Designing a minibinder against a bacterial P2 GpU family protein

The site on this bacterial P2 GpU family protein posed a mixed chemical problem. Nonpolar and aromatic side chains lay along its strands, while the neighboring loops and helices presented charges and exposed backbone. A binder had to cover the first kind of surface without stranding the second away from water.

The target sequence: MIGYLGDVVFETSADKVRTPENFQRQGDARFGTHEVAGQKPVLEFMGPGLDSVTMTISLRASLGVNPRGEIGRLRDMRDDGIYAPLILAGRPLGTFVIESINETWSQIDNHGHLLRATVDLTLREYVEE

The starting binder, 64 residues long: QNYTNEERFDRYEKAFAKVGIDVSRVIRAARKNGDYDGLTLEVLAIIFGVPEKTYKKIKKLFEQ

Backbone model:
Amino acid sequence: MIGYLGDVVFETSADKVRTPENFQRQGDARFGTHEVAGQKPVLEFMGPGLDSVTMTISLRASLGVNPRGEIGRLRDMRDDGIYAPLILAGRPLGTFVIESINETWSQIDNHGHLLRATVDLTLREYVEE
Amino acid sequence: QNYTNEERFDRYEKAFAKVGIDVSRVIRAARKNGDYDGLTLEVLAIIFGVPEKTYKKIKKLFEQ
């Protein structure tokens, strides 16, 4: 399956039967707690929190991009705090910043050219305003 | 109008180019990987951060 993080094109590493480990989205609501002497505390709903996404992507030369170059673009986005839209299978999933990148260079040719990499991303939802 | 996937992608590139946005890198990758159904006019506008007013202009240009 083809996905986009901004203009970075990637493949999700799942086969047709996707595993939850390849994409997980987690988020919490925000609550305050008001202590009551001798009783259970009272909750106050403060609003929704920001979601976090963990996902595994594949970058391959056969995608029509340079995997090393795309990793460089991802690193620059992380380092500069650049937010970007996340799109999977034509569905916009929100806008995110990259919190962390873990790269595995899985295929290198005889001349040191990176042909395939698996990248584990941690993304944090970004809301303008 | 019904366009082939290739005609539609060509029209995407032309419509965005008329407002100064080069989407060819994404279109080329989508073509190479057969991602025709997932890459719509709206998705391209989102990818390239196109403001709503400019998107409406692109949509009008695409429909011509």

Every structure and outcome here was computed, and none was measured in an assay.

The starting binder met the target through its second and third helices and the loop between them. A script chose the mutations, all in the binder, and each mutant was built from the running best and compared with it.

1. The first mutant combined R to N at position 25, N to V at position 33 and I to W at position 46. In helix 2, R25 had hydrogen-bonded to the target's D7 backbone and formed a salt bridge with its E70, close to its R73. N33 had touched target I2 and bonded to the L63 backbone, while I46, in helix 3, had rested on target P85 and P92. Upon these mutations, the complex was predicted to form far less readily. No reliable pose emerged, and the blame could not be divided.

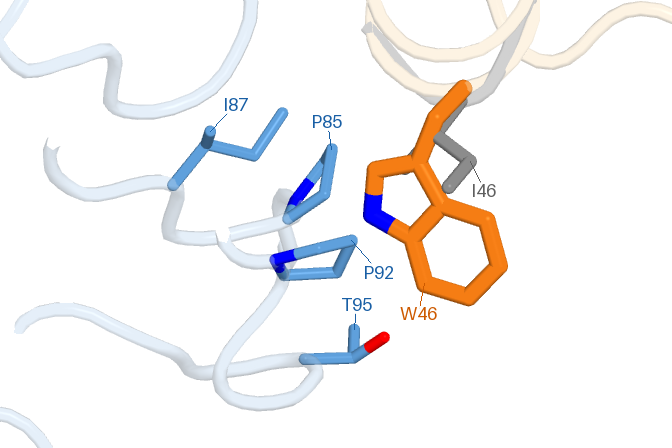
I to W at position 46, with the old side chain gray, the new one orange, and target P85, I87, P92 and T95 blue. These views use one predicted model apiece and draw its polar contacts as dashes; the text goes by what most predictions agree on, which may be fewer bonds.

2. Here V to M at position 26, D to W at position 35 and V to M at position 43 were examined. V26 had touched target Y4 and D7, D35 target I2 and Y4, and V43 target I87 and G90. Predicted binding was greatly diminished. The binder could not be placed with confidence, perhaps because three larger side chains crowded the interface.

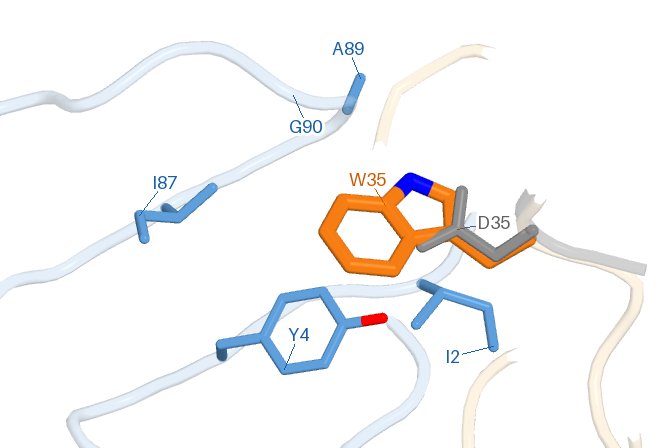
D to W at position 35, laid onto the earlier design's pose, near target I2, Y4 and I87.

3. D to I at position 35 came alone, replacing a loop residue that had leaned on target I2 and hydrogen-bonded to target Y4. The computed outcome was a strongly destabilized complex. No dependable pose remained, suggesting that this loop preferred a small polar residue to a branched hydrocarbon.

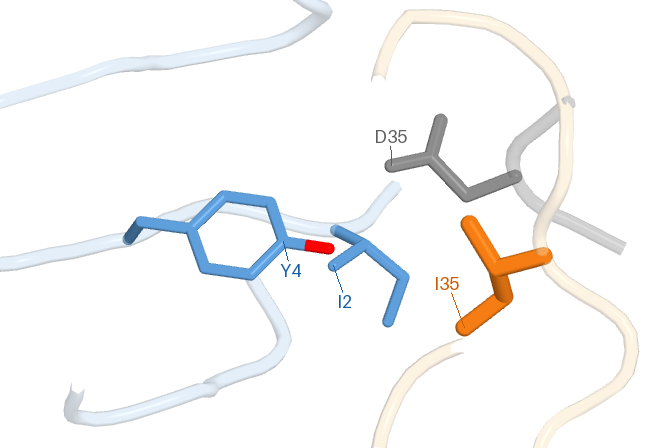
D to I at position 35, beside target I2 and Y4.

4. I to W at position 46 was tried by itself, where isoleucine had covered target P85 and P92. For this binder, the mutation hindered predicted binding. Tryptophan met the same prolines, and R25 gained contact with target D7, but the larger ring apparently fitted less well.

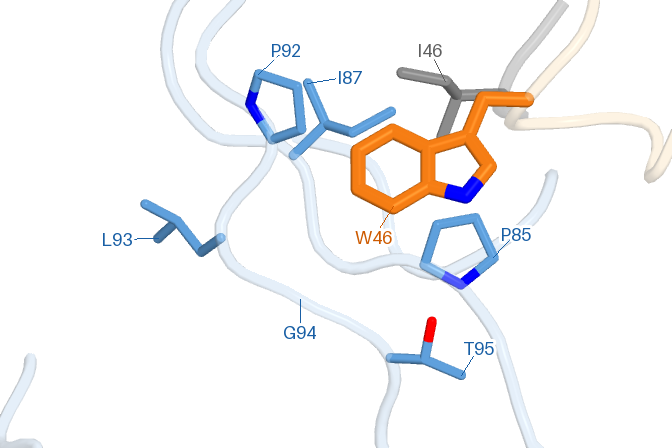
I to W at position 46, near target P85, I87 and P92.

5. Next came R to I at position 25, G to H at position 38 and L to M at position 39. R25 had held target D7 and E70, G38 had grazed target G90, and L39 had rested on target Y4. The mutant seemed, as modelled, to bind less strongly than the running best. In the loop, H38 reached target A89 and G90 and M39 kept Y4, but I25 lost the polar bonds, which probably outweighed the gains.

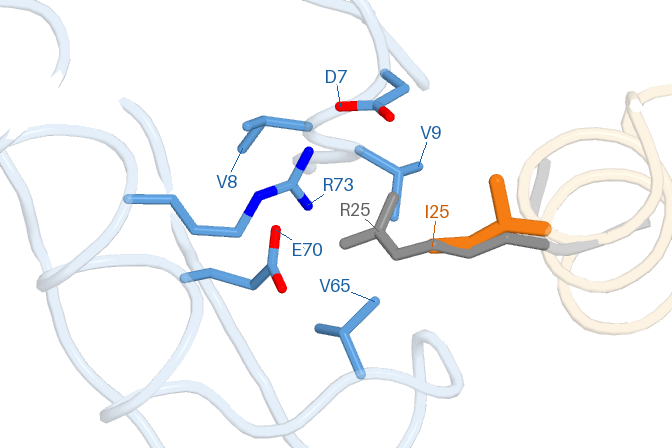
R to I at position 25, near target D7, E70 and R73.

6. This mutant carried Q to S at position 1, Y to W at position 3 and I to E at position 46. Only I46 had steadily touched the target, at the two prolines. The predicted consequence was weakened binding. E46 met target P85 and I87 but left P92, and a charge on this nonpolar patch was plausibly costly.

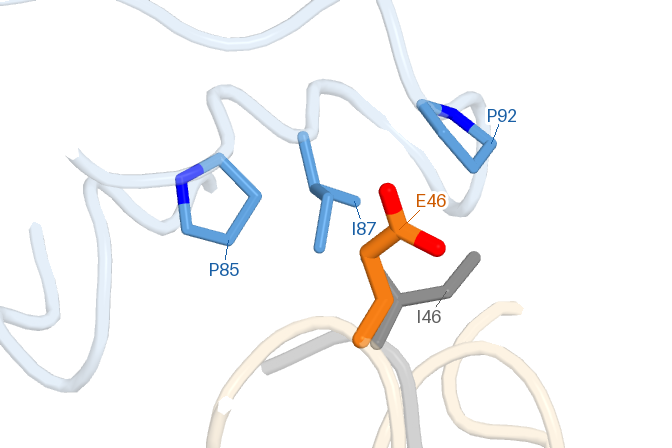
I to E at position 46, beside target P85, I87 and P92.

7. R to L at position 25 removed only the arginine that had bonded to target D7 and E70. Upon this mutation, the modelled complex formed less readily. Its pose was uncertain, but leucine's side chain could supply neither bond, a likely reason.

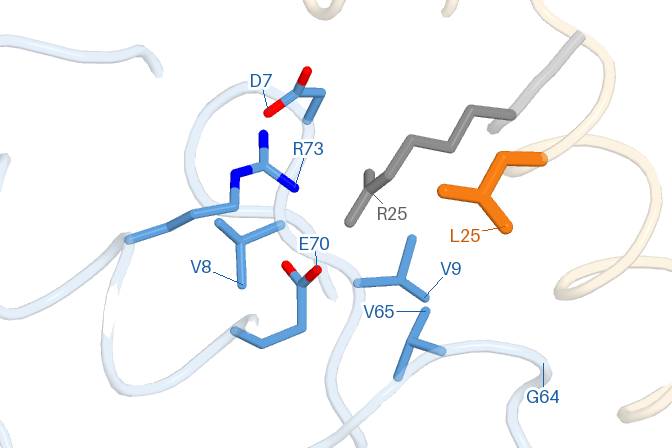
R to L at position 25, near target D7, E70 and R73.

8. Here A to I at position 29 was examined, where alanine in helix 2 had touched target V9. Predicted binding was enhanced, and this became the running best. I29 reached both V9 and V65 of the target, probably filling a nonpolar gap. K32 also gained target L63, although V26 lost target D7 and D35 lost its bond to target Y4.

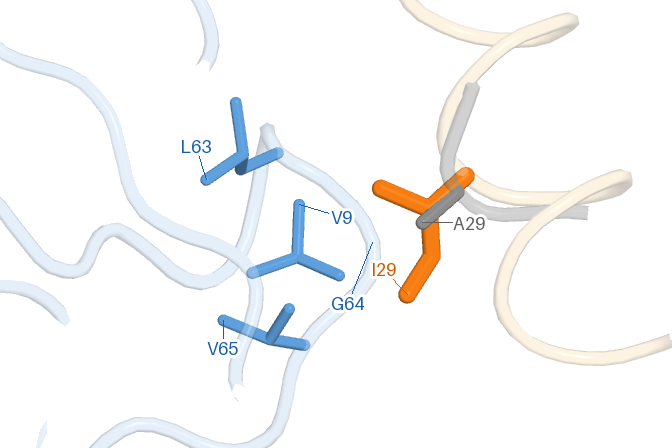
A to I at position 29, beside target V9, L63, G64 and V65.

9. N to V at position 33, D to V at position 35 and I to F at position 46 followed. N33 had touched target I2 and L63, D35 target I2, and I46 the target prolines. The outcome was a heavily destabilized complex in the prediction. No trustworthy pose appeared, and a branched hydrocarbon at 35 was again a suspect.

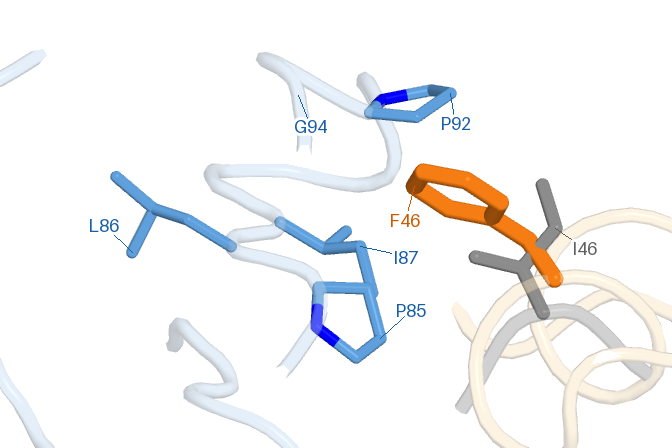
I to F at position 46, near target P85, I87 and P92.

10. This mutant joined R to P at position 25, K to L at position 32 and D to N at position 35. R25 had bonded to target D7 and E70, K32 had touched target L63 and G64, and D35 target I2. For this binder, the set severely hindered predicted binding. N35 bonded to target Y4, but P25 lost steady contact, L32 only skimmed the surface, and I29 lost target V65. Proline may also have distorted helix 2.

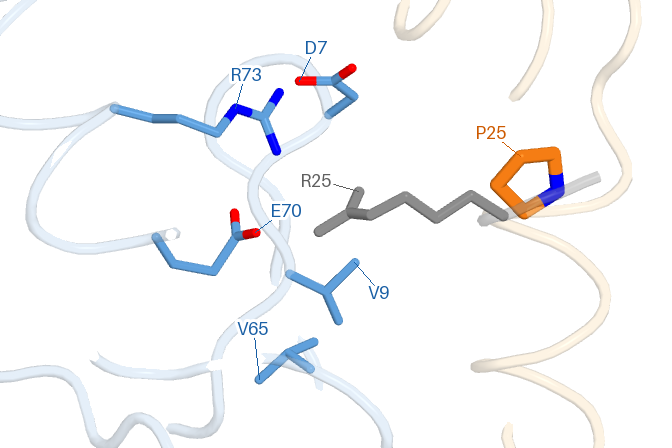
R to P at position 25, near target D7, E70 and R73.

11. Then came L to V at position 39, I to Q at position 46 and I to K at position 47. L39 had covered target Y4, I46 the target prolines, and I47 target Y4, D7 and I87. The mutant appeared in the prediction to bind far less strongly than the running best. It found no clear pose, possibly because helix 3 had lost much of its nonpolar face.

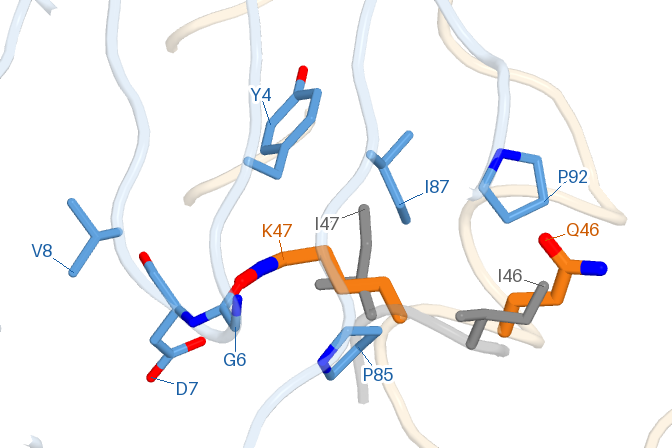
I to K at position 47 and I to Q at position 46, near target Y4, D7, P85 and I87.

12. A to M at position 30 replaced a helix 2 residue that had only brushed target Y4. The computed consequence was greatly weakened binding. M30 pressed on target I2 and Y4, and R25 gained a salt bridge with target D7, but N33 lost I2. Methionine probably wedged into a space suited to alanine.

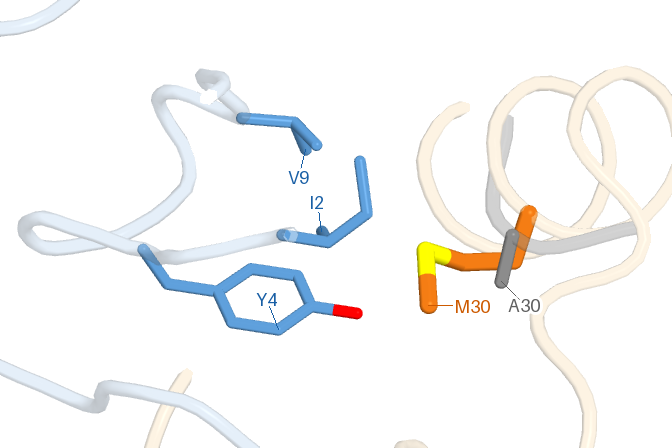
A to M at position 30, beside target I2, Y4 and V9.

13. R to K at position 25 accompanied I to A at position 29 and F to Y at position 62. R25 had held target D7 and E70, I29 had touched target V9 and V65, and F62 had lacked steady contact. Upon these mutations, the complex was expected to form less readily. K25 kept both polar bonds, but A29 gave up target V65, and undoing that earlier gain likely contributed.

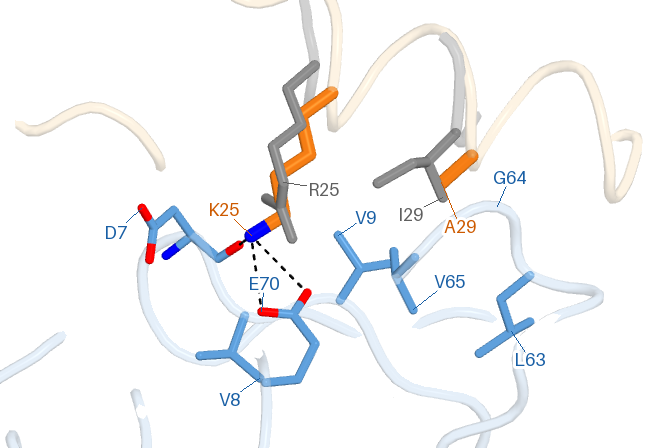
R to K at position 25 and I to A at position 29, near target D7, V9, V65 and E70.

14. Here R to K at position 25, K to R at position 32 and I to T at position 46 were examined. The old residues had met, respectively, the target's D7 and E70, its L63 and G64, and its prolines. Predicted binding was diminished. K25 kept both bonds and R32 bonded to the target's S62 backbone, but T46 traded target P92 for I87, and I47 lost target D7. Thinner nonpolar cover was one possible cause.

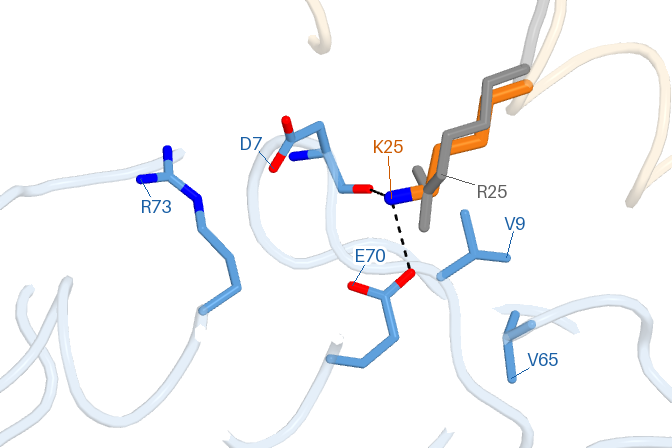
R to K at position 25, near target D7, E70 and R73.

15. K to E at position 56, K to E at position 60 and E to L at position 63 changed helix 4 residues without steady target contacts. The predicted outcome was a stabilized complex, and all three were carried forward. The new residues also stayed off the target, while D35 regained its bond to target Y4. Direct contacts at the mutated positions did not explain the gain.

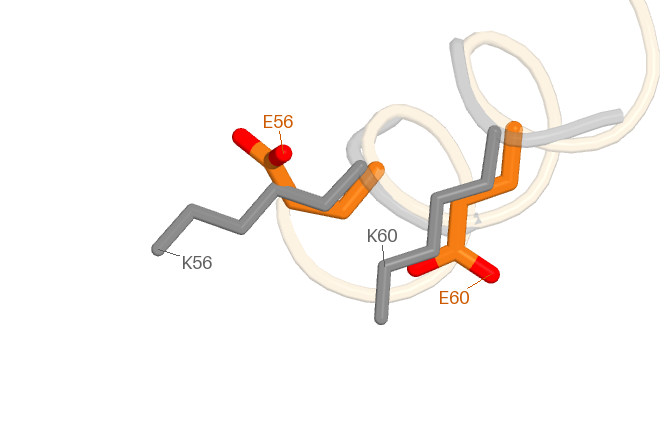
K to E at positions 56 and 60, with no target residue near enough to draw.

16. This mutant carried Y to W at position 3, K to V at position 32 and N to A at position 33. Y3 had lacked steady contact, K32 had touched target L63 and G64, and N33 had met target I2 and bonded to the L63 backbone. For this binder, the set helped predicted binding and entered the running best. W3 stayed off the target, V32 kept target L63, and A33 kept target I2. Compact nonpolar residues may have repaid the lost hydrogen bond, though no mutation could be credited alone.

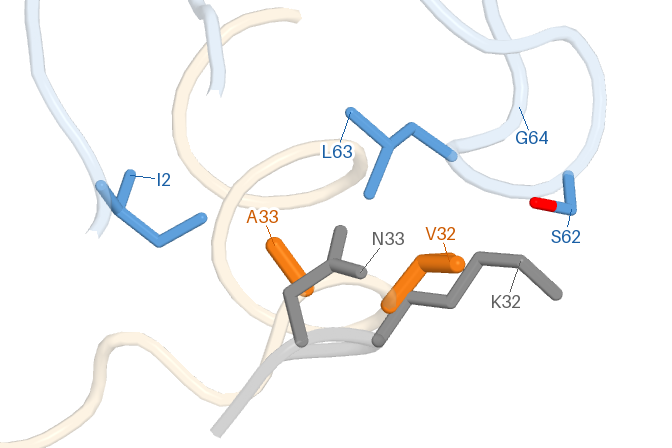
N to A at position 33 and K to V at position 32, beside target I2, S62, L63 and G64.

17. R to S at position 28 came with A to Y at position 33 and I to G at position 47. R28 had bonded to the target's G64 backbone, A33 had touched target I2, and I47 target Y4, D7 and I87. The mutant seemed, by computation, to bind far less strongly than the running best. Y33 spread over target I2, V9, F10 and E11, but S28 lost contact and G47 scarcely reached the surface. Those losses, or crowding by tyrosine, were plausible causes.

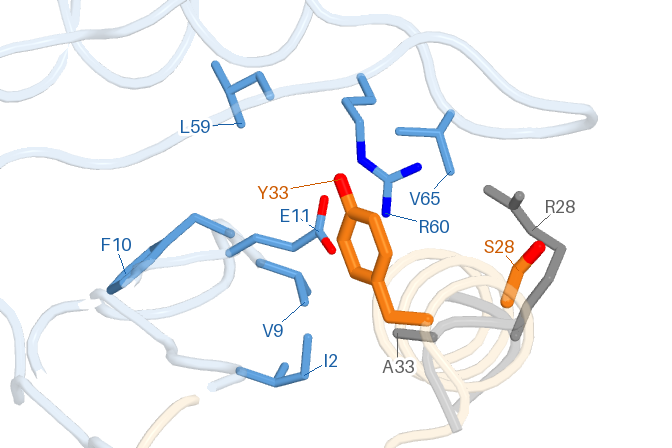
A to Y at position 33 and R to S at position 28, near target I2, V9, F10 and E11.

18. R to M at position 25 was combined with I to S at position 29 and D to E at position 35. R25 had held target D7 and E70, I29 target V9 and V65, and D35 target I2 and Y4. The predicted consequence was sharply weakened binding. M25 had no stable partner, S29 kept only target V9, and E35 kept only target I2, so several losses probably added up.

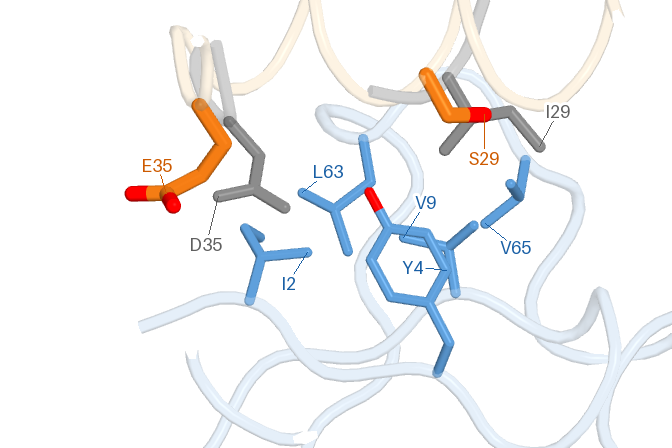
I to S at position 29 and D to E at position 35, near target I2, Y4, V9 and V65.

The best design overall was mutant 16: QNWTNEERFDRYEKAFAKVGIDVSRVIRIARVAGDYDGLTLEVLAIIFGVPEKTYEKIKELFLQ

It carried W3, I29, V32, A33, E56, E60 and L63 as its changes. It was predicted to bind far better than the start, through a confidently modelled interface.

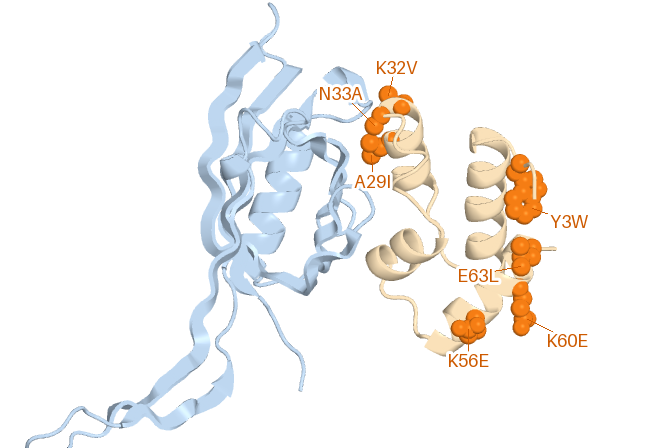
The whole final complex, with the target pale blue, the binder pale orange and the changed side chains as orange spheres.

The predictions favored a closely fitted nonpolar center. In helix 2, that meant V26 on target Y4, isoleucine at 29 spanning target V9 and V65, and a small alanine at 30, with compact V32 and A33 accepted against target L63 and I2. L39 and I47 also covered target Y4, V43 and I47 met target I87, and isoleucine at 46 suited target P85 and P92.

Around that center, the predictions favored specific polar partners: arginine at 25 for the target's D7 backbone and E70, and aspartate at 35 beside target Y4. R28 added a bond to the target's G64 backbone, though it was never tested alone. They disfavored hydrocarbon side chains at 25 and 35, added bulk at 30 and tryptophan at 46. On the weaker evidence of combined mutations, they also disfavored polar residues at 46 and losing isoleucine at 47. Extra contacts alone did not ensure better predicted binding.